Designing an antibody Fv against an HMA domain-containing protein

The target is an HMA domain-containing protein from Mycoplasmatota, and the sequence used here may be a single domain of it. The antibody's site spans a pair of helices, the adjoining loops and the edge of a strand.

Target sequence: MSTVYLRCKGIYPAGCVTAIEHVLYRQGITHFEYDVANKHAKVVFDENIVTVDQMLKKIREIGYDAEVAGLDEKDEW

Starting design: VH: EVQLVESGGGLVKPGGSLRLSCAASGFTYPFYLESWVRQTPEKRLEWVATIYHRGQLKYFPDSVQGRFTISRDNAKNSLYLQMNSLRAEDTAVYYCARDEPVDDRLAMASWGQGTTVTVSS VL: DIVMTQTPLSLSVTPGQPASISCKSSQSVLYNDRFNKLNWYLQKPGQSPQLLIYLASNRASGVPDRFSGSGSGTDFTLKISRVEAEDVGVYYCLQTYSSPPTFGGGTKVEIK

Folding the sequences together gives this model.
Amino acid sequence: MSTVYLRCKGIYPAGCVTAIEHVLYRQGITHFEYDVANKHAKVVFDENIVTVDQMLKKIREIGYDAEVAGLDEKDEW
Amino acid sequence: EVQLVESGGGLVKPGGSLRLSCAASGFTYPFYLESWVRQTPEKRLEWVATIYHRGQLKYFPDSVQGRFTISRDNAKNSLYLQMNSLRAEDTAVYYCARDEPVDDRLAMASWGQGTTVTVSS
Amino acid sequence: DIVMTQTPLSLSVTPGQPASISCKSSQSVLYNDRFNKLNWYLQKPGQSPQLLIYLASNRASGVPDRFSGSGSGTDFTLKISRVEAEDVGVYYCLQTYSSPPTFGGGTKVEIK
Repeated sequence: MSTVYLRCKGIYPAGCVTAIEHVLYRQGITHFEYDVANKHAKVVFDENIVTVDQMLKKIREIGYDAEVAGLDEKDEW
Repeated sequence: EVQLVESGGGLVKPGGSLRLSCAASGFTYPFYLESWVRQTPEKRLEWVATIYHRGQLKYFPDSVQGRFTISRDNAKNSLYLQMNSLRAEDTAVYYCARDEPVDDRLAMASWGQGTTVTVSS
Repeated sequence: DIVMTQTPLSLSVTPGQPASISCKSSQSVLYNDRFNKLNWYLQKPGQSPQLLIYLASNRASGVPDRFSGSGSGTDFTLKISRVEAEDVGVYYCLQTYSSPPTFGGGTKVEIK
């Protein structure tokens, strides 16, 4: 499992956060939560199911934009 | 489809307070924004507040910032607007509205019937 | 704040005739050179607003083909190809490009 942190760009009110949550769960992510303190969405996913590039592509396709604020790759075993 | 029903409107004096409620029922989508939008006697529509369905993000225009608060009780599937320090210009019909995905995009597609707030001496 | 200006303020239309409503924004609402964050609503007499058009040109579910939206950037148009009695009400545009989301002042459509 890997974790990516996504920051919505230029979207208000929280439409981007909600839309991203919707489409990312449809892409098969494991967990979504919004981190208020850091103003980014924490997304937990399996790299064998969906990639960050696929996430970003879909977000743009539905009329929003996000950037990677951080990426914690799968912890080493 | 979701049905939204507002309540809590009434007549209040300037400087007073009022709490509006919006009960949601029927078939609902799990990812949404909820907003309060008011319509003045002149029929102008004005956005008043928005809350993310998890309750973490809340947004207000300058006109009500510091006077109004928005909250949800997810167990009751209910949205609230607490209005304090009311002014004559707050007189309006208050609608709750829900932004739900429309073809993967949010649009304010579900609206309640409205509840009337009158602020008058 | 983005100011949304609608013209005309009112329209009186013979049934079966076309109607055209303009909405102009004080700055562009075109996102990523692709998505116009502009919706149209109809409020029929005694009812709450209902969504007609989202993203400038997409009809919401159940909205008849006689409604169409067009435009980009700052200039948007809602057209009704043949006005019917049930189309009477006040039409509003809404931008959702930036905070605060803002409505146009409304255009009242009546049958004469």

Nothing here has been tested at the bench: the structures and all effects on binding are a model's predictions. Residues are numbered sequentially along each chain, not by an antibody scheme.

In the starting design, the heavy chain covers the target helix running from Pro13 to Arg26. Heavy-chain Tyr52, His53 and Arg54 converge on target Glu21, while heavy-chain Asp104 pairs with target Arg26 and Lys58. The light chain meets the target loops around Lys9 and Gly63.

Trial 1 puts tyrosine in place of heavy-chain Leu57 and glycine in place of heavy-chain Arg105. The modelled interaction gets much weaker. Leu57, in CDR-H2, rests against target Val17 and Tyr34, while Arg105, in CDR-H3, hydrogen-bonds to the backbone of target Glu61 and touches Ile62. The variant cannot be placed reliably, so its contacts are unknown. Crowding by the ring or a loop loosened by glycine could be responsible.

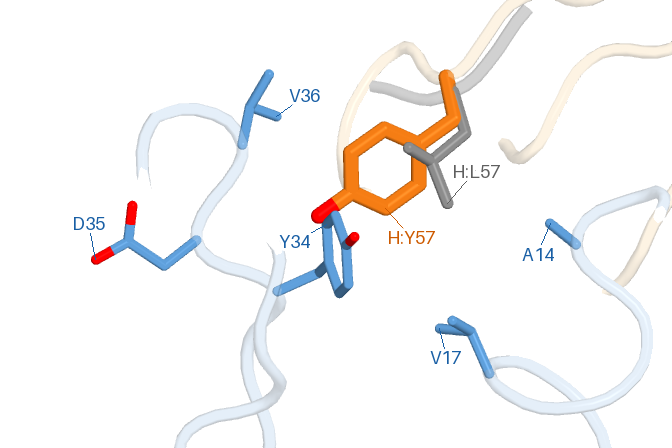
Tyrosine (orange) in place of heavy-chain Leu57 (gray), with the variant laid onto the earlier pose beside target Val17, Tyr34 and Val36 (blue). Throughout, dashed lines are the polar contacts of just the one model drawn; the discussion ignores those that don't recur across predictions.

Trial 2 changes CDR-H1, with arginine in place of heavy-chain Phe31 and tyrosine in place of heavy-chain Leu33. The result is a far weaker modelled interaction. Phe31 lies across target Glu21, His22 and Tyr25, and Leu33 fits against target Ala14 and Thr18. Again no dependable pose emerges. Adding charge and bulk so close to the helix may spoil the fit, but the mutations cannot be judged separately.

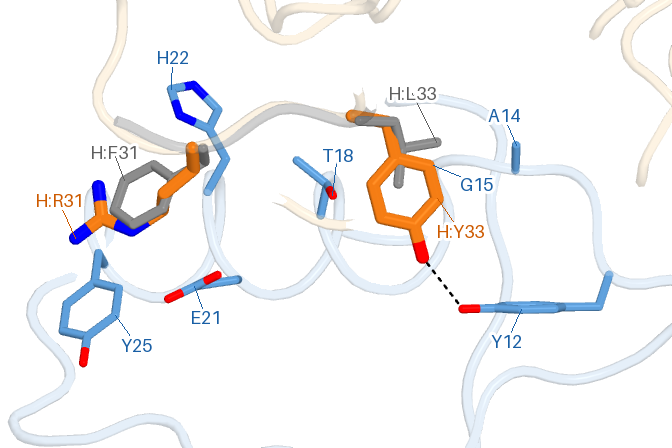
Arginine in place of heavy-chain Phe31 and tyrosine in place of Leu33, near target Ala14, Thr18, Glu21, His22 and Tyr25.

Trial 3 puts lysine in place of light-chain Tyr31, in CDR-L1, and the modelled interaction weakens. The tyrosine hydrogen-bonds to the backbone of target Lys9 and lies along Gly63, Tyr64 and Asp65. Lysine only grazes target Lys9, Gly10 and Gly63. A thin, flexible side chain seems a poor substitute for a flat ring against these loops. The starting design remains the best design so far.

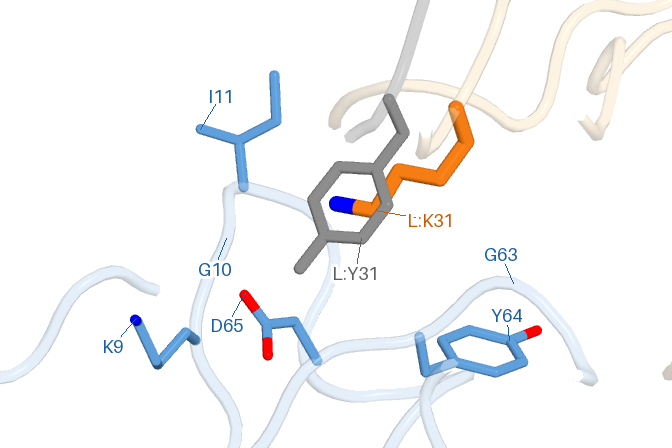
Lysine in place of light-chain Tyr31, beside target Lys9, Gly63, Tyr64 and Asp65.

Trial 4 combines asparagine in place of heavy-chain Gln56 with serine in place of light-chain Thr96. The modelled interaction gets stronger. In CDR-H2, asparagine keeps glutamine's hydrogen bond to the backbone of target Tyr34 and its contact with Val36. In CDR-L3, serine brushes target Tyr12 as threonine does. The shorter amide may be easier to hold in position, but the unchanged contacts do not explain the gain or show which mutation supplies it. Both are carried forward.

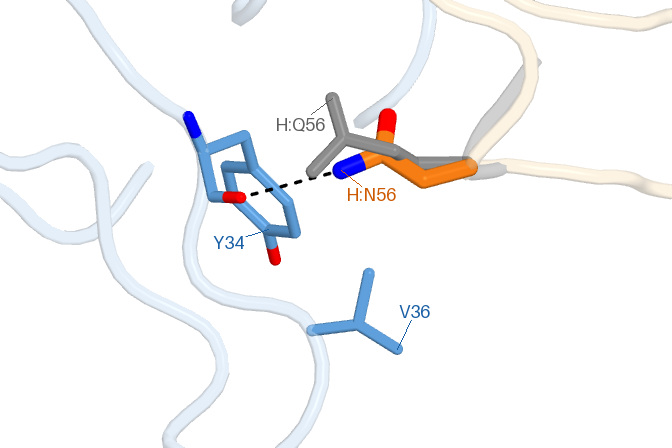
Asparagine in place of heavy-chain Gln56, next to target Tyr34 and Val36.

In trial 5, asparagine goes in place of heavy-chain Asp104, giving a weaker modelled interaction. This CDR-H3 aspartate forms salt bridges with target Arg26 and Lys58, hydrogen-bonds to His22 and touches Val23 and Ile62. Asparagine instead bonds to the backbone of target Ile62 and leans on Tyr64. Heavy-chain Arg105 and light-chain Lys37 also lose their hydrogen bonds to the target backbone, and heavy-chain Leu106 leaves target Gly15. Since the side chains are alike in shape, the negative charge probably anchors the loop.

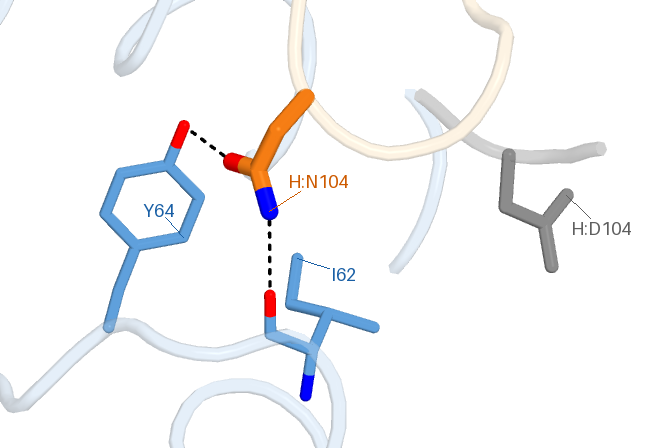
Asparagine in place of heavy-chain Asp104, with the old binder laid onto the new pose near target Ile62 and Tyr64.

Trial 6 puts phenylalanine in place of heavy-chain Pro101, also in CDR-H3. This strengthens the modelled interaction. Proline reaches only target His22, whereas the ring spreads over Thr18, Ala19 and His22. Heavy-chain Asp104 gives up its salt bridge with target Lys58 and its close fit against His22 and Val23, but covering more of the helix apparently outweighs that. Phe101 joins the best design so far.

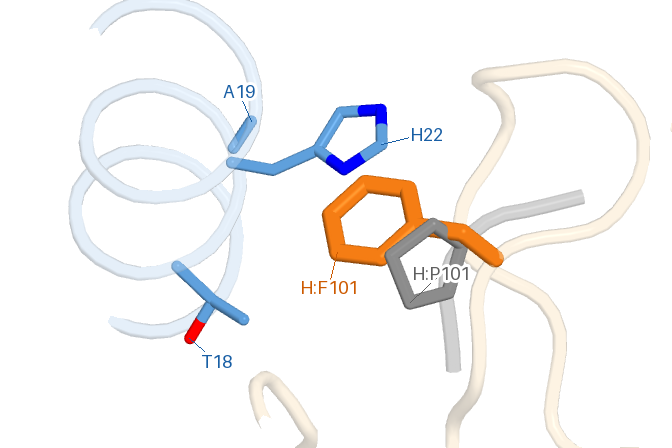
Phenylalanine in place of heavy-chain Pro101, with target Thr18, Ala19 and His22.

Trial 7 has alanine in place of heavy-chain Tyr29 and isoleucine in place of light-chain Ser99. The modelled interaction weakens sharply. Tyr29, in CDR-H1, both rests against target His22 and hydrogen-bonds to it, while alanine makes no lasting contact. In CDR-L3, serine and isoleucine each touch target Tyr12. Losing the tyrosine is the more visible cause, though the isoleucine may contribute.

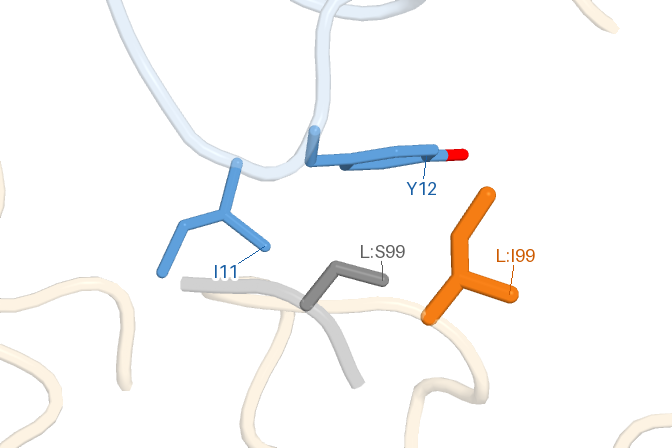
Isoleucine in place of light-chain Ser99, beside target Ile11 and Tyr12.

Trial 8 puts phenylalanine in place of heavy-chain Leu33 and isoleucine in place of light-chain Pro101, and the modelled interaction becomes much weaker. Phenylalanine adds target Val17 to leucine's contacts with Ala14 and Thr18. Isoleucine reaches target Tyr12 from a CDR-L3 position that had no steady partner, and heavy-chain Asp104 regains target Lys58. However, heavy-chain Leu106 loses target Thr18, and light-chain Phe35 and Ser99 lose target Ile62 and Tyr12 respectively. The larger side chains may make their own contacts at their neighbours' expense.

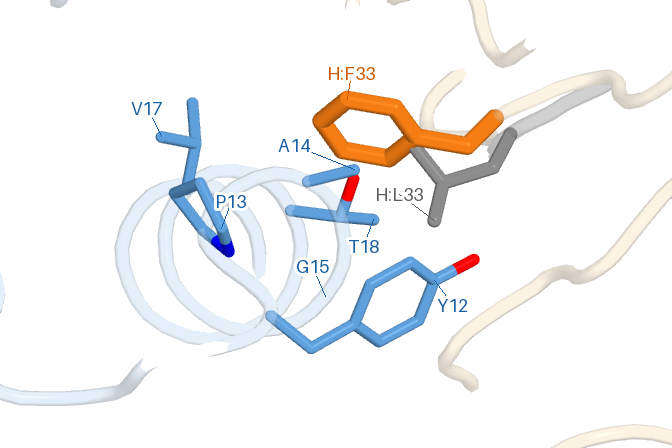
Phenylalanine in place of heavy-chain Leu33, near target Ala14, Val17 and Thr18.

Trial 9 puts phenylalanine in place of heavy-chain Tyr52, in CDR-H2. The modelled interaction comes out weaker. Tyrosine sits against target Val17 and Glu21 and hydrogen-bonds to the glutamate. Phenylalanine touches target Val17 and Thr18 but has no hydroxyl to offer. A carboxylate covered by a binder needs hydrogen-bond donors to replace water, which probably accounts for the loss.

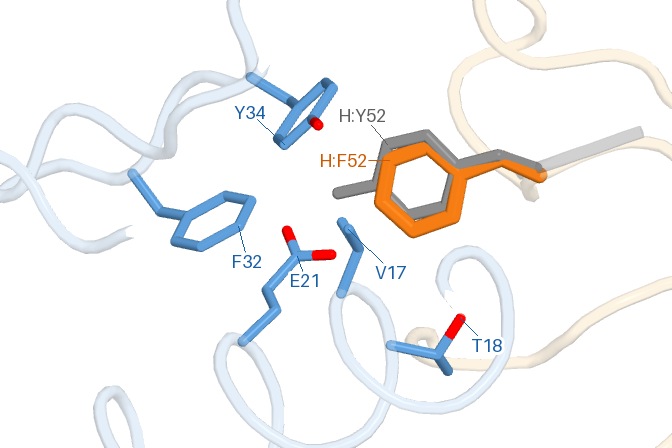
Phenylalanine in place of heavy-chain Tyr52, with target Val17, Thr18 and Glu21.

Trial 10 pairs arginine in place of heavy-chain Phe31 with glutamate in place of light-chain Arg34. Together they weaken the modelled interaction. The new arginine keeps phenylalanine's contacts with target Glu21 and Tyr25 but misses His22, and forms no salt bridge with Glu21. In CDR-L1, Arg34 skims target Arg60 and Glu61, while glutamate finds no stable partner. Either mutation could be the cause, and neither turns a nearby opposite charge into an ion pair.

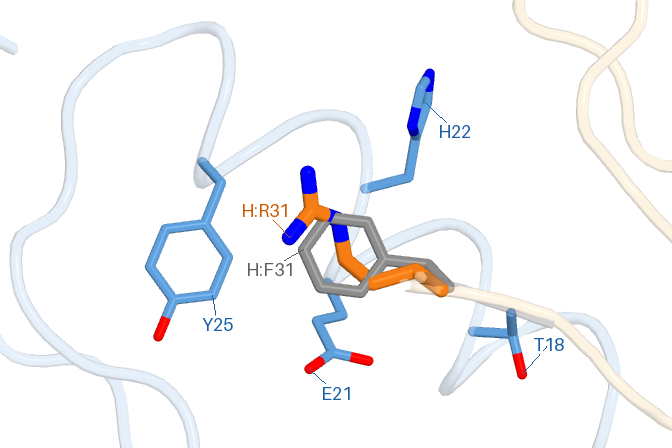
Arginine in place of heavy-chain Phe31, beside target Glu21, His22 and Tyr25.

Trial 11 puts phenylalanine in place of heavy-chain Tyr32 and alanine in place of heavy-chain Arg105. A stronger modelled interaction results. Either ring at position 32, in CDR-H1, only brushes target Thr18. Arg105 by now merely grazes target Glu61 and Ile62, and alanine has no persistent contact. Light-chain Ser99 also slips off target Tyr12, so the contacts offer no explanation. Trimming a long, little-used side chain may help, but neither mutation is tested alone. Both are kept.

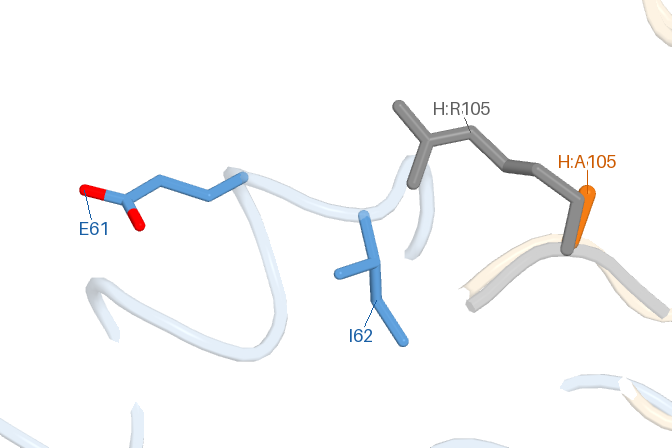
Alanine in place of heavy-chain Arg105, near target Glu61 and Ile62.

With asparagine in place of heavy-chain Phe32 in trial 12, the modelled interaction gets far weaker. Both side chains make only glancing contact with target Thr18, but nearby heavy-chain Tyr29 loses its hydrogen bond to target His22. This suggests that the ring at position 32 works indirectly, supporting the shape of CDR-H1 in a way a small polar residue cannot.

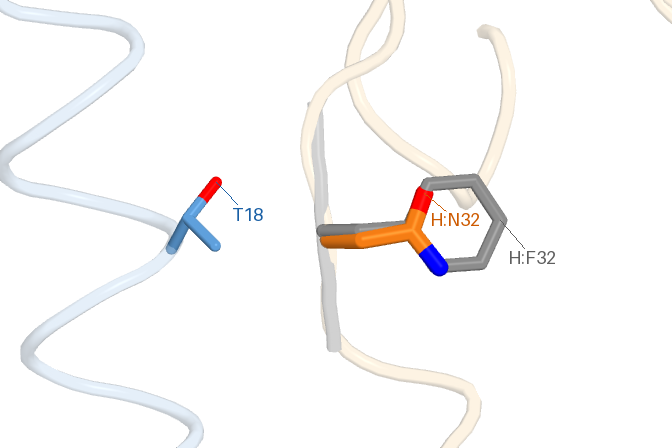
Asparagine in place of heavy-chain Phe32, with target Thr18.

Trial 13 has tryptophan in place of heavy-chain Tyr59 and glycine in place of light-chain Ser98. The modelled interaction gets weaker. In CDR-H2, tryptophan covers target Pro13 and Ala14 just as tyrosine does. In CDR-L3, glycine gives up serine's contact with target Ile11 and may make the loop more mobile. That is a plausible cause, although this pairing does not isolate it.

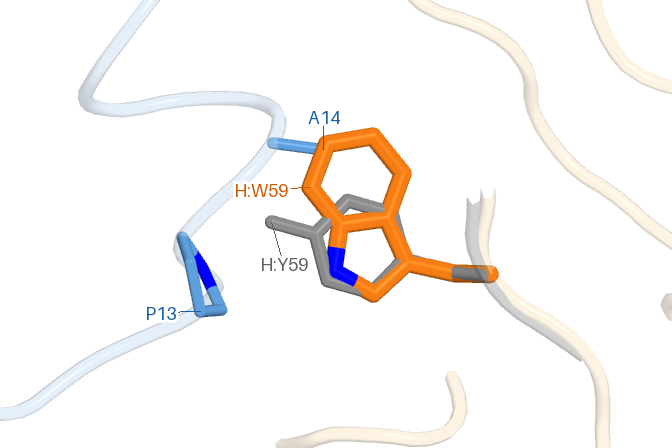
Tryptophan in place of heavy-chain Tyr59, beside target Pro13 and Ala14.

Trial 14 puts leucine in place of both heavy-chain Phe32 and heavy-chain Tyr52, which greatly weakens the modelled interaction. Beforehand, Phe32 scarcely reaches target Thr18, while Tyr52 touches target Val17 and hydrogen-bonds to Glu21. The variant has no trustworthy pose from which to read contacts. The outcome is consistent with trials 9 and 12, since the hydroxyl at 52 and the ring at 32 are both gone.

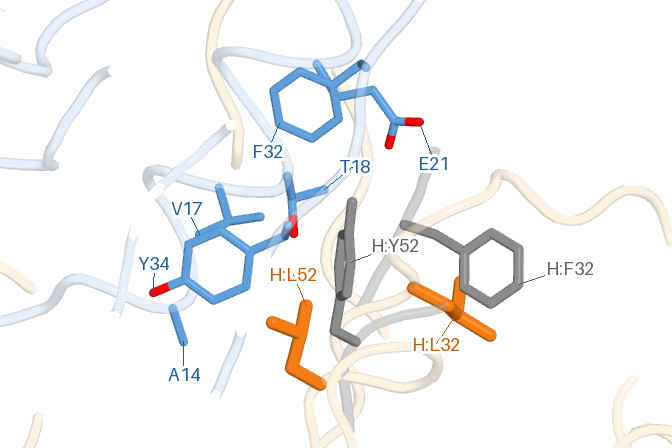
Leucine in place of heavy-chain Phe32 and Tyr52, near target Val17, Thr18 and Glu21.

Trial 15 puts arginine in place of heavy-chain Tyr59, leaving the modelled interaction weaker. Arginine trades tyrosine's contacts with target Pro13 and Ala14 for Trp77, at the target's C-terminus. Heavy-chain Leu57 picks up target Ala14, apparently without making up the difference. The nonpolar start of this helix seems to suit a ring better than a charged chain.

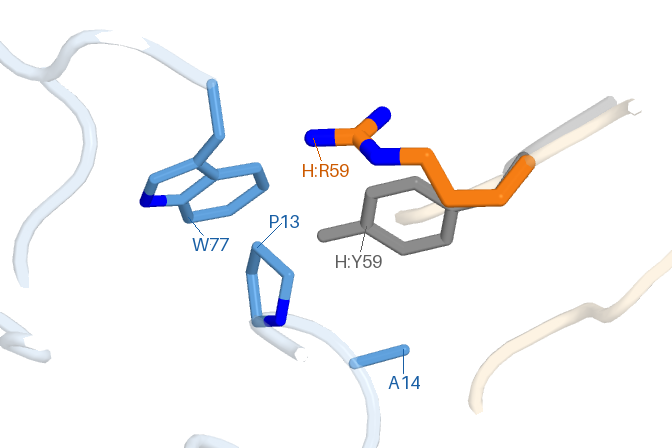
Arginine in place of heavy-chain Tyr59, with target Pro13, Ala14 and Trp77.

Trial 16 combines tryptophan in place of heavy-chain Tyr59 with serine in place of light-chain Pro100. The modelled interaction is essentially unchanged. Tryptophan keeps target Ala14 but loses Pro13, and neither proline nor serine holds a target contact. Elsewhere, light-chain Tyr31 gains target Ile11, light-chain Ser96 settles against target Tyr12, and light-chain Tyr97 forms a hydrogen bond with that tyrosine, backbone to backbone. These gains may offset a cost of the tryptophan, or both mutations may be nearly neutral. Neither is carried forward.

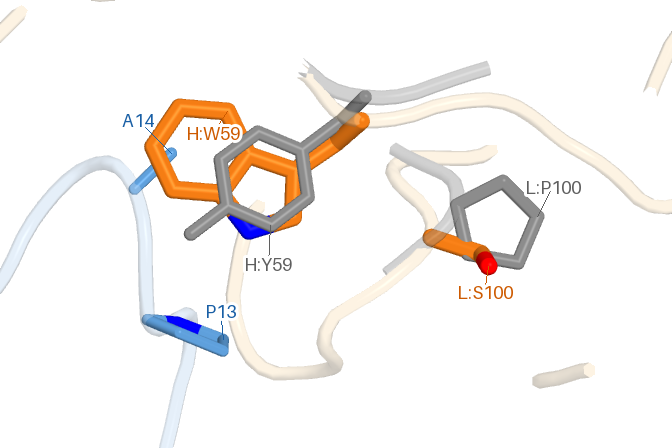
Tryptophan in place of heavy-chain Tyr59 and serine in place of light-chain Pro100, with target Pro13 and Ala14.

The best design overall is the one from trial 11. It carries heavy-chain Phe32, Asn56, Phe101 and Ala105 and light-chain Ser96. Its modelled interaction is much stronger than the starting design's, and its interface is predicted with confidence.

Final design: VH: EVQLVESGGGLVKPGGSLRLSCAASGFTYPFFLESWVRQTPEKRLEWVATIYHRGNLKYFPDSVQGRFTISRDNAKNSLYLQMNSLRAEDTAVYYCARDEFVDDALAMASWGQGTTVTVSS VL: DIVMTQTPLSLSVTPGQPASISCKSSQSVLYNDRFNKLNWYLQKPGQSPQLLIYLASNRASGVPDRFSGSGSGTDFTLKISRVEAEDVGVYYCLQSYSSPPTFGGGTKVEIK

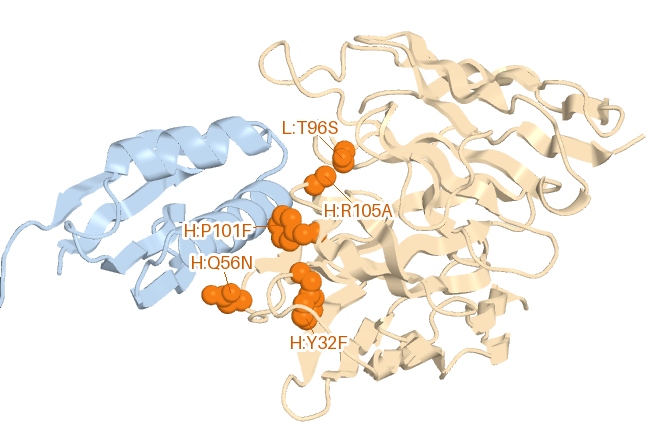
The whole final complex, with the target pale blue, the binder pale orange and the side chains that differ from the start as orange spheres.

Against this target, the predictions favor aromatic cover along the helix from Pro13 to Arg26. Heavy-chain Tyr29, Phe31 and Phe101 surround target His22, and heavy-chain Tyr59 covers target Pro13 and Ala14. Heavy-chain leucines at 33, 57 and 106 fill in around target Ala14, Gly15, Val17 and Thr18, and a ring at heavy-chain 32 appears to matter despite hardly meeting the target.

They also favor specific polar partners. Target Glu21 takes hydrogen bonds from heavy-chain Tyr52 and His53 and a salt bridge from heavy-chain Arg54. Target Arg26 pairs with the acid at heavy-chain 104, while the bridge to target Lys58 appears dispensable. An amide at heavy-chain 56 meets the backbone of target Tyr34. Light-chain Tyr31, Phe35 and Lys37 hold the target loops around Lys9 and Gly63, and light-chain residues 97 to 99 lie along target Ile11.

The predictions argue against removing the charge at heavy-chain 104 or the hydroxyl at heavy-chain 52, and against exchanging the rings at heavy-chain 32 and 59 or light-chain 31 for small polar or charged side chains. On the less certain evidence of paired mutations, they also favor keeping the rings at heavy-chain 29 and 31, avoiding extra bulk at heavy-chain 33 and 57, and avoiding glycine at heavy-chain 105 and light-chain 98.